# Minibinder substitutions against an HTH hxlR-type protein

The target was an HTH hxlR-type domain-containing protein from Actinomycetota.

Target sequence: MPPGTLAQRLVELERRYAVSILYASYEGCTRFNEFQQALGEIPPGTLVQRLVELERAGVLRREVRDARPPLVEYVLTGDGLRLRSVVDALAVWARA

Starting minibinder: GPPLTGEEEARQFLRRVAKTEEQYRIVLESLQAAFYQSDSERNIQFVVDASRANRDFVAGMSPRLAREADRLARRAERKLARKRAQ

Here is the predicted structure of the unmutated complex.
């Protein structure tokens, strides 16, 4: 499936943990350890894979902050922010 | 069947997420993020395994990326050894 299509973006959101990562991002998580702590027992390979996929889908982007060692953050894009109402609705459903 | 080793899991991971040199570079940068942002032995072990696999898969494609992946693997190995000695 070609990247950047509607179908590709929907497939990435269908992956296990993808919506949970977005929820954590709306709550302020930007660093790998913050996502891992927020999601609990997510395997580290799965977390790396999902972050790469969400970046590829244009939902998150990597930012390298000038620090020693360099600080890498995964921040919401404008497209990622537009998904908030969808993720909020899922969160309401999940609390029921 | 028996559970996969960490190395086998790391190789399967890379096959799922990368085909091109650019995709291997992105994975390597994400592994660097995981390494610098965690002292978890589980995360460090994953970075060792995945960086070695990345090095191996990208070696014929980009010697430069292979060297970068190898450097991360070696740094993660040293950190893991130090953590285990504590």
């Amino acid at each position: 499936m070609p990247p950047g299509t509607l179908a590709q973006r929907l497939v990435e959101l269908e992956r296990r943990y993808a919506v949970s990562i977005l929820y954590a991002s709306y709550e302020g998580c930007t660093r790998f350890n913050e996502f891992q702590q927020a999601l609990g027992e997510i395997p580290p390979g799965t977390l790396v894979q999902r972050l790469v996929e969400l970046e590829r889908a244009g939902v998150l982007r990597r930012e390298v902050r000038d620090a020693r060692p360099p600080l890498v953050e995964y921040v919401l894009t404008g497209d990622g922010l537009r998904l908030r109402s969808v993720v909020d609705a899922l969160a309401v459903w999940a609390r029921a | 069947g028996p559970p996969l080793t960490g190395e086998e899991e790391a190789r399967q991971f890379l096959r799922r997420v990368a085909k091109t040199e650019e995709q291997y570079r992105i994975v390597l940068e994400s592994l660097q993020a995981a390494f610098y942002q965690s002292d978890s032995e589980r995360n460090i072990q994953f970075v060792v395994d995945a960086s070695r696999a990345n090095r191996d898969f990208v070696a014929g494609m980009s010697p430069r990326l292979a060297r970068e992946a190898d450097r991360l693997a070696r740094r993660a190995e040293r950190k893991l050894a130090r953590k285990r000695a504590q």

All structures and binding effects described here were computed, not measured.

## Binder helices 2 and 1

Variant Ile26Glu behaved as an improved binder in the prediction, compared with the starting design. Ile26, in binder helix 2, had rested against target Arg62. Glutamate kept that contact and added a salt bridge to target Arg56, suggesting that a carboxylate suited this arginine-rich patch better than a hydrocarbon did. This design became the current lead.

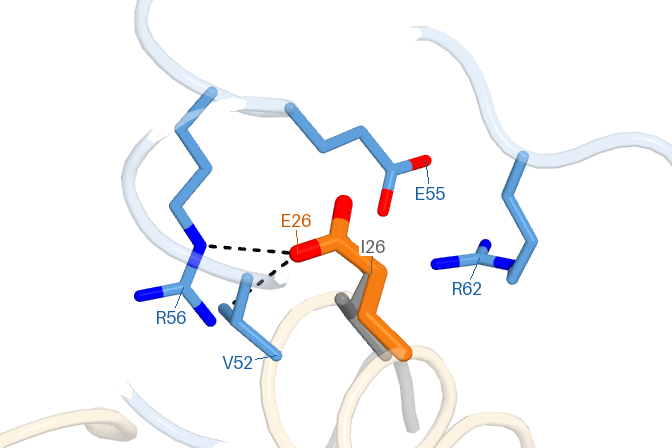
Ile26Glu beside target Val52, Glu55, Arg56 and Arg62, with the old side chain in gray, the new one in orange and target residues in blue. Each close-up shows one of several predicted models, with close polar atoms joined by dashes; the text goes by what most predictions agree on, which may be fewer bonds.

Under Ala34Lys, predicted binding to the target was far worse. Ala34, further along helix 2, had sat against the ring of target Phe32. The lysine variant could not be placed reliably on the target, so its contacts were unknown. A charged amine would plausibly be costly to bury beside an aromatic ring. Alanine was retained.

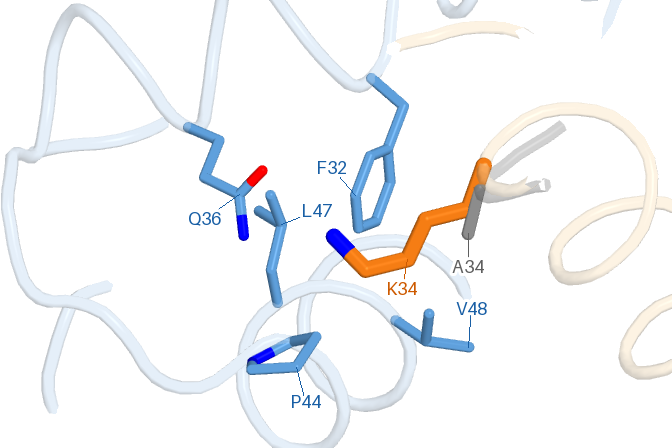
Ala34Lys laid onto the earlier design's pose, near target Phe32, Gln36, Pro44, Leu47 and Val48.

According to the prediction, Gln23Met made the binder much worse at holding the target. Gln23, also in helix 2, had lain against target Arg56, and no dependable binding arrangement emerged with methionine. The two side chains are similar in length, so losing a polar amide beside the arginine may have mattered more than size. The current lead kept Gln23.

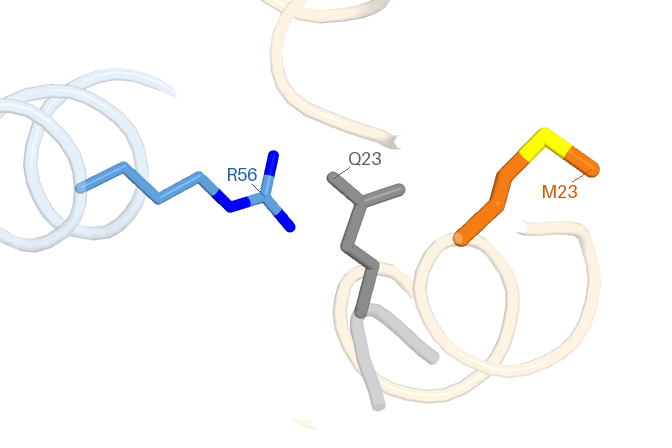
Gln23Met laid onto the earlier design's pose, next to target Arg56.

Variant Arg16Tyr was modelled as a severely compromised binder and was dropped. From binder helix 1, Arg16 had made a hydrogen bond to target Gln49. Where the tyrosine variant would sit remained uncertain. A rigid phenol probably could not stand in for a long, flexible side chain carrying several hydrogen-bond donors.

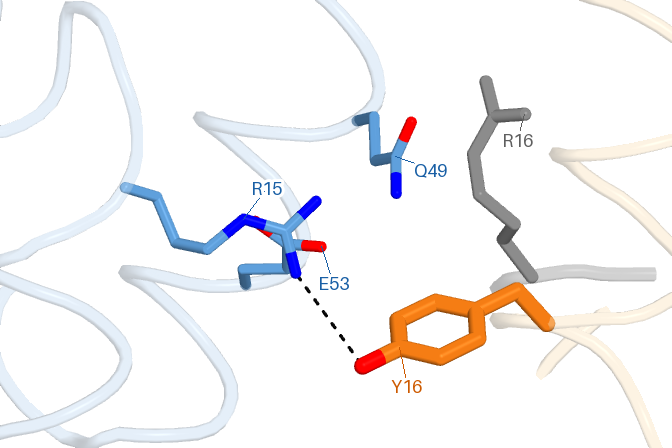
Arg16Tyr with target Arg15, Gln49 and Glu53.

## Charged and polar contacts on binder helices 3 and 2

With Arg42Glu, computed binding to the target was better, and this design became the current lead. Position 42, in binder helix 3, touched target Pro44 both before and after the charge reversal.

The contact changes lay elsewhere. Binder Phe13 moved from target Val48 to Val52, and binder Asn43 lost its hydrogen bond to target Gln36. Binder Arg16 exchanged its hydrogen bond to Gln49 for a salt bridge with target Glu53, while coming close to the like-charged target Arg15. Glu42 formed no salt bridge itself, so any benefit from its charge was presumably indirect.

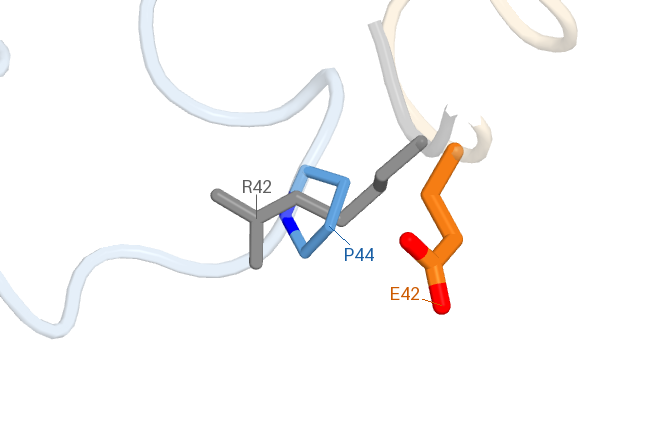
Arg42Glu beside target Pro44, with the old binder laid onto the new pose.

The prediction had Glu29Asp leaving the binder worse at holding the target. Both acids formed a salt bridge from helix 2 to target Arg62, but with aspartate, binder Val17 and Gln23 lost their backbone hydrogen bonds with target Arg56. The shorter side chain may have kept its bridge only by pulling the binder slightly out of position. Glu29 stayed.

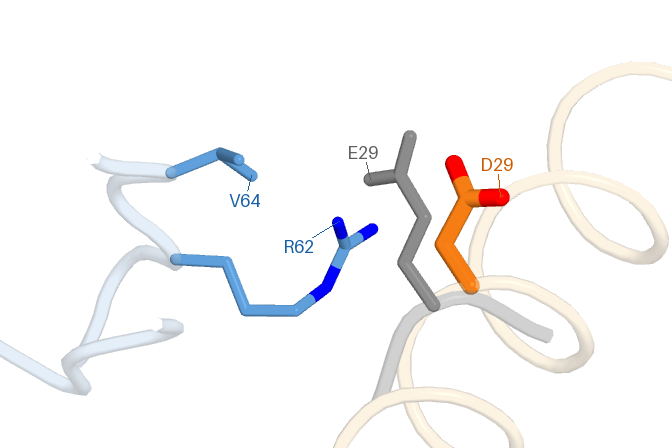
Glu29Asp with target Arg62 and Val64.

Variant Gln37Tyr behaved as a badly compromised binder in the model. Gln37, in helix 2, had nestled against target Phe32 and Asn33 and formed hydrogen bonds to their backbone. Tyrosine lay against target Asn33 and Leu71 but made none of those bonds. The site appeared to favor a compact amide able to reach the main chain, and glutamine was kept.

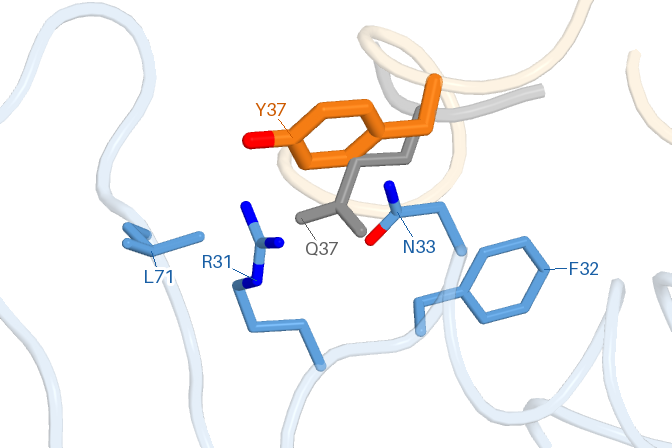
Gln37Tyr among target Arg31, Phe32, Asn33 and Leu71.

Under Glu42Lys, binding was expected to be worse, and the current lead kept Glu42. Lysine still touched target Pro44. Binder Phe13 returned from target Val52 to Val48, and binder Arg16 gave up target Glu53 to bond with Gln49 again. Binder Val17 lost contact with Val52, while binder Tyr36 gained target Pro70.

Several of the shifts seen with Arg42Glu were thus reversed. Both basic residues had fared worse than glutamate, which pointed to a preference for negative charge, although no direct contact accounted for it.

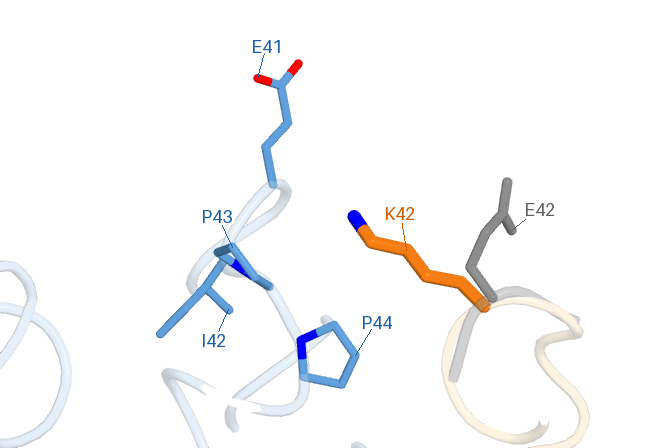
Glu42Lys near target Glu41, Ile42, Pro43 and Pro44, with the old binder laid onto the new pose.

## The target's Gly45–Arg56 helix and the Phe32 patch

According to the prediction, Phe46Trp made the binder far worse at holding the target. Phe46, in binder helix 3, had lain over target Gly45, Val48 and Gln49. Glycine has no side chain, so a flat ring can approach a helix closely there. The tryptophan variant had no trustworthy placement, possibly because the larger indole did not fit this close approach. It was not carried forward.

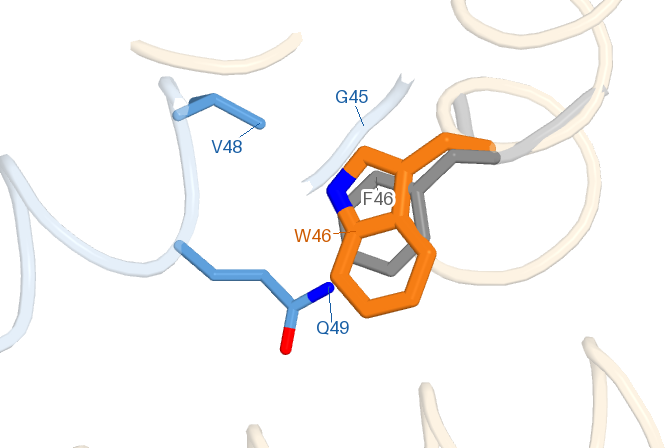
Phe46Trp laid onto the earlier design's pose, over target Gly45, Val48 and Gln49.

Variant Phe13Asp was computed to be a heavily compromised binder and was set aside. In the current lead, Phe13 reached from helix 1 to target Gln49 and Val52. With aspartate, the complex could not be modelled with confidence. The substitution removed a broad nonpolar surface and probably put a charge where it would be poorly solvated.

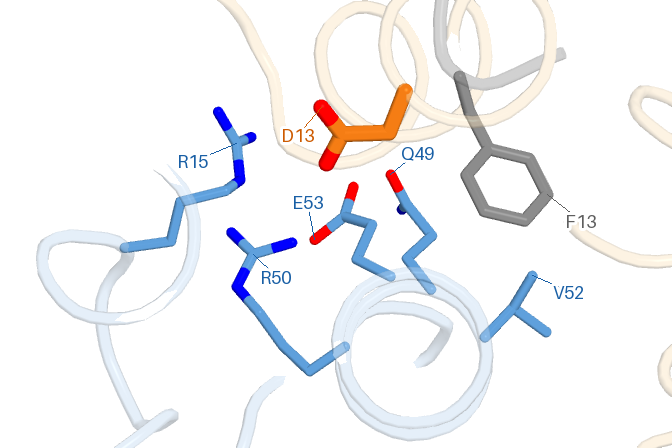
Phe13Asp laid onto the earlier design's pose, near target Arg15, Gln49, Arg50, Val52 and Glu53.

With Gln37Arg, predicted binding was much worse, and no convincing bound structure was obtained. Arginine can donate hydrogen bonds, but it is longer than glutamine and lacks the amide oxygen that accepts them. It may have been unable to reproduce the bonds to the backbone of target Phe32 and Asn33, and target Arg31 could have repelled it. As with tyrosine, a larger replacement seemed unsuited to the site, and Gln37 remained.

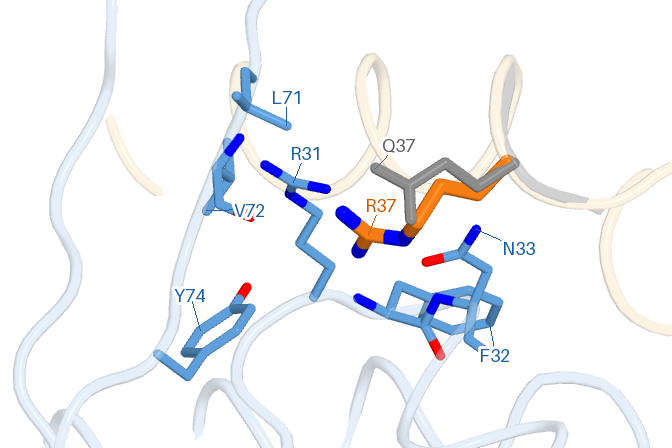
Gln37Arg laid onto the earlier design's pose, among target Arg31, Phe32, Asn33, Leu71, Val72 and Tyr74.

In the prediction, Val27Met left the binder far less able to hold the target. Val27, in helix 2, had only grazed target Val52 and Arg56, and the methionine variant's position on the target was unresolved. Such light contacts did not explain so large an effect. The longer side chain may have crowded the interface or disturbed the binder's own core. Valine was kept.

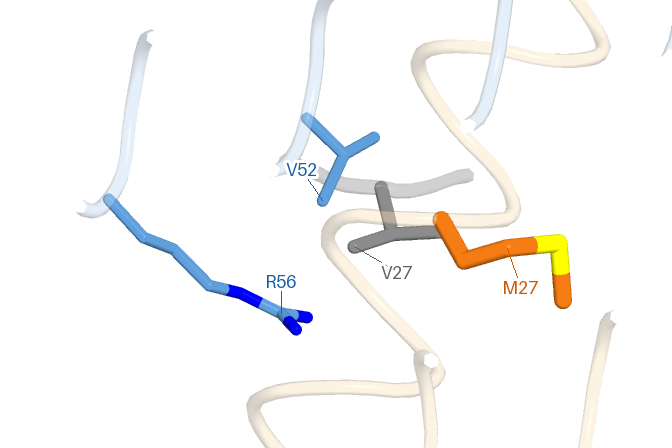
Val27Met with target Val52 and Arg56.

Variant Phe13Ser also came out of the modelling as a severely compromised binder. Where phenylalanine had covered target Gln49 and Val52, serine offered only a small polar group, and no reliable complex was found. Because serine is neutral, charge was unlikely to be the whole explanation for the aspartate result. Both substitutions had removed hydrophobic bulk, and the current lead kept Phe13.

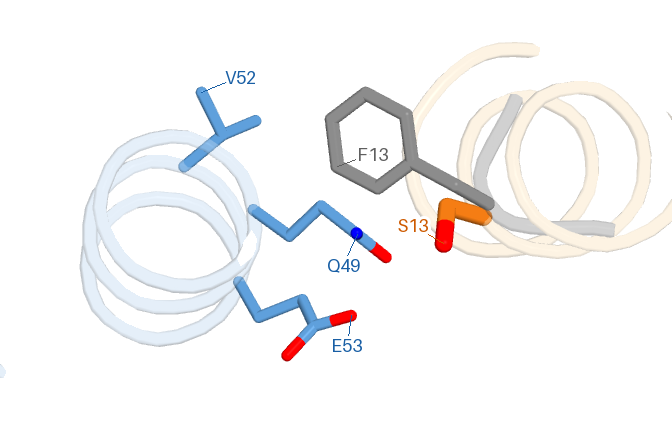
Phe13Ser laid onto the earlier design's pose, near target Gln49, Val52 and Glu53.

## Binder helix 4 and the contacts at target Phe32 and Gln49

Under Arg75Leu, computed binding was essentially unaffected. Position 75 lay in binder helix 4, where neither arginine nor leucine made persistent contact with the target. That was consistent with a position outside the interface, and the substitution was not adopted.

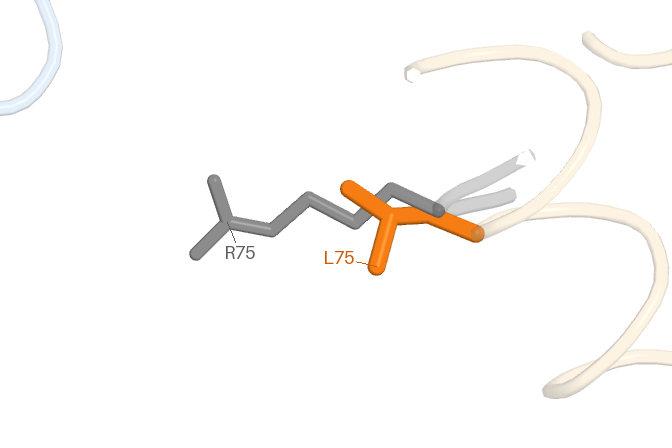
Arg75Leu, with no target residue close enough to be drawn.

According to the prediction, Ala34Ile made the binder far better at holding the target, and this design became the current lead. Isoleucine sat against target Phe32, as alanine had, but offered a larger nonpolar surface that probably filled the space beside the ring more completely. Set against the lysine result, this suggested that the site had room for a bigger side chain if it was hydrophobic.

Helix 1 shifted as well. Binder Phe13 left target Val52 and picked up Gly45 and Val48. Binder Arg16 settled against target Gln49, losing both its salt bridge to Glu53 and its closeness to target Arg15. That salt bridge therefore seemed dispensable.

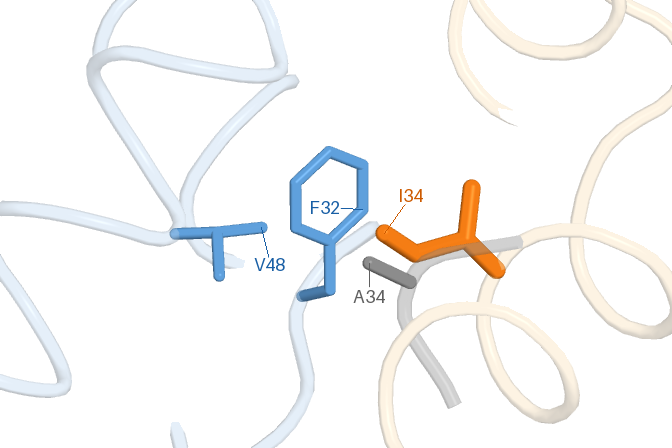
Ala34Ile beside target Phe32 and Val48.

Variant Arg64Glu was predicted to bind about as well as the current lead. Neither residue at this helix 4 position engaged the target in a sustained way. Unlike the same reversal at position 42, this one made little difference, which argued against the binder simply needing more negative charge overall. Arg64 was retained.

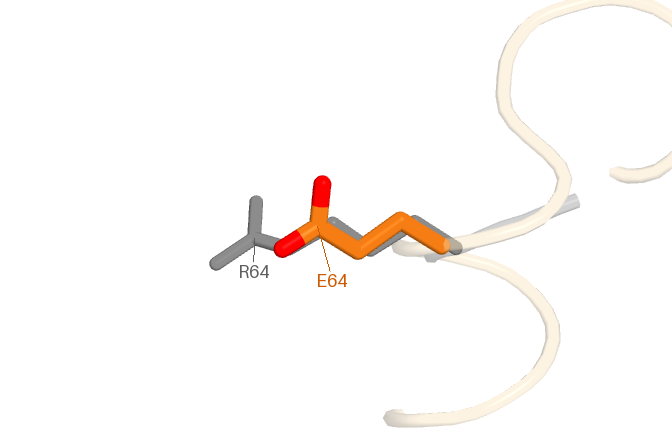
Arg64Glu, with no target residue near enough to appear.

With Phe13Leu, modelled binding was about the same. Phe13 had spanned target Gly45, Val48 and Gln49, whereas leucine reached only Gln49. Binder Phe46 gained contact with Val48 and binder Val17 with target Val52, which may have compensated. Taken with the aspartate and serine variants, made before Ile34 was present, this suggested that position 13 needed hydrophobic bulk but not necessarily a ring. The current lead kept phenylalanine.

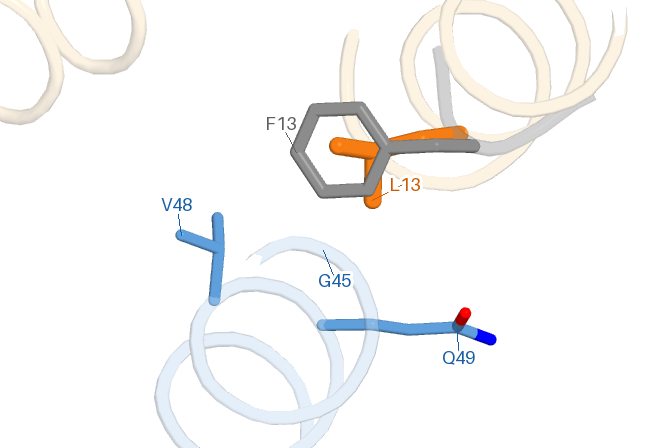
Phe13Leu with target Gly45, Val48 and Gln49.

## The assembled interface

The best design overall carried Ile26Glu+Ala34Ile+Arg42Glu. It was predicted to bind far better than the starting design, and its interface was modelled with confidence.

Final sequence: GPPLTGEEEARQFLRRVAKTEEQYREVLESLQAIFYQSDSEENIQFVVDASRANRDFVAGMSPRLAREADRLARRAERKLARKRAQ

Some contacts had changed along the way. Binder Glu26 no longer formed a salt bridge with target Arg56. It lay against target Arg62, with a backbone hydrogen bond between them, and close to the like-charged target Glu55. Binder Gln37 still touched target Asn33, but its earlier backbone hydrogen bonds were not evident. Binder Asn43 was again hydrogen-bonded to target Gln36.

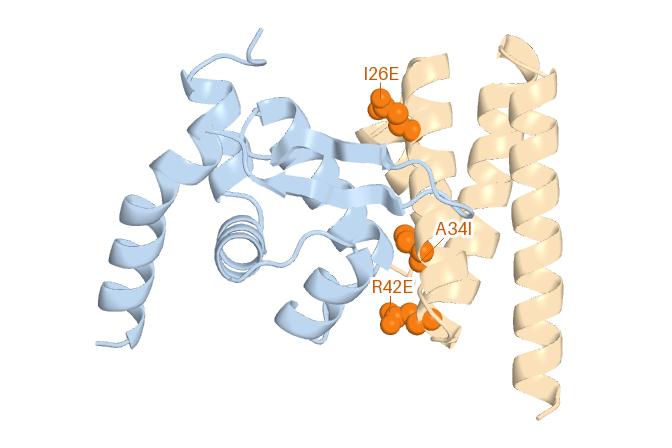
The whole final complex, with the target in pale blue, the binder in pale orange and the side chains that differ from the start as orange spheres.

## What this target wants from a binder

The predictions favored well-fitted hydrophobic side chains at the center of the interface. These were isoleucine at binder position 34 against target Phe32, phenylalanine or leucine at 13 against Gln49, and phenylalanine at 46 over Pro44 and Gly45. Binder Val17, Ala33 and Tyr36 added contacts with target Gln49, Val72 and Pro69, respectively, though alternatives were not tested.

Around these, the predictions favored glutamate at binder positions 26 and 29, facing target Arg62, and at 42, beside target Pro44. They also favored keeping binder Gln37 by target Asn33, Arg16 by Gln49 and Gln23 by Arg56.

The changes to avoid, by the same predictions, were small polar or acidic residues at binder position 13, lysine at 34, basic residues at 42 and a shorter acid at 29. Tyrosine at 16, methionine at 23 or 27, tyrosine or arginine at 37 and tryptophan at 46 were all strongly disfavored. Positions 64 and 75 in helix 4 tolerated the substitutions tried but offered no predicted gain.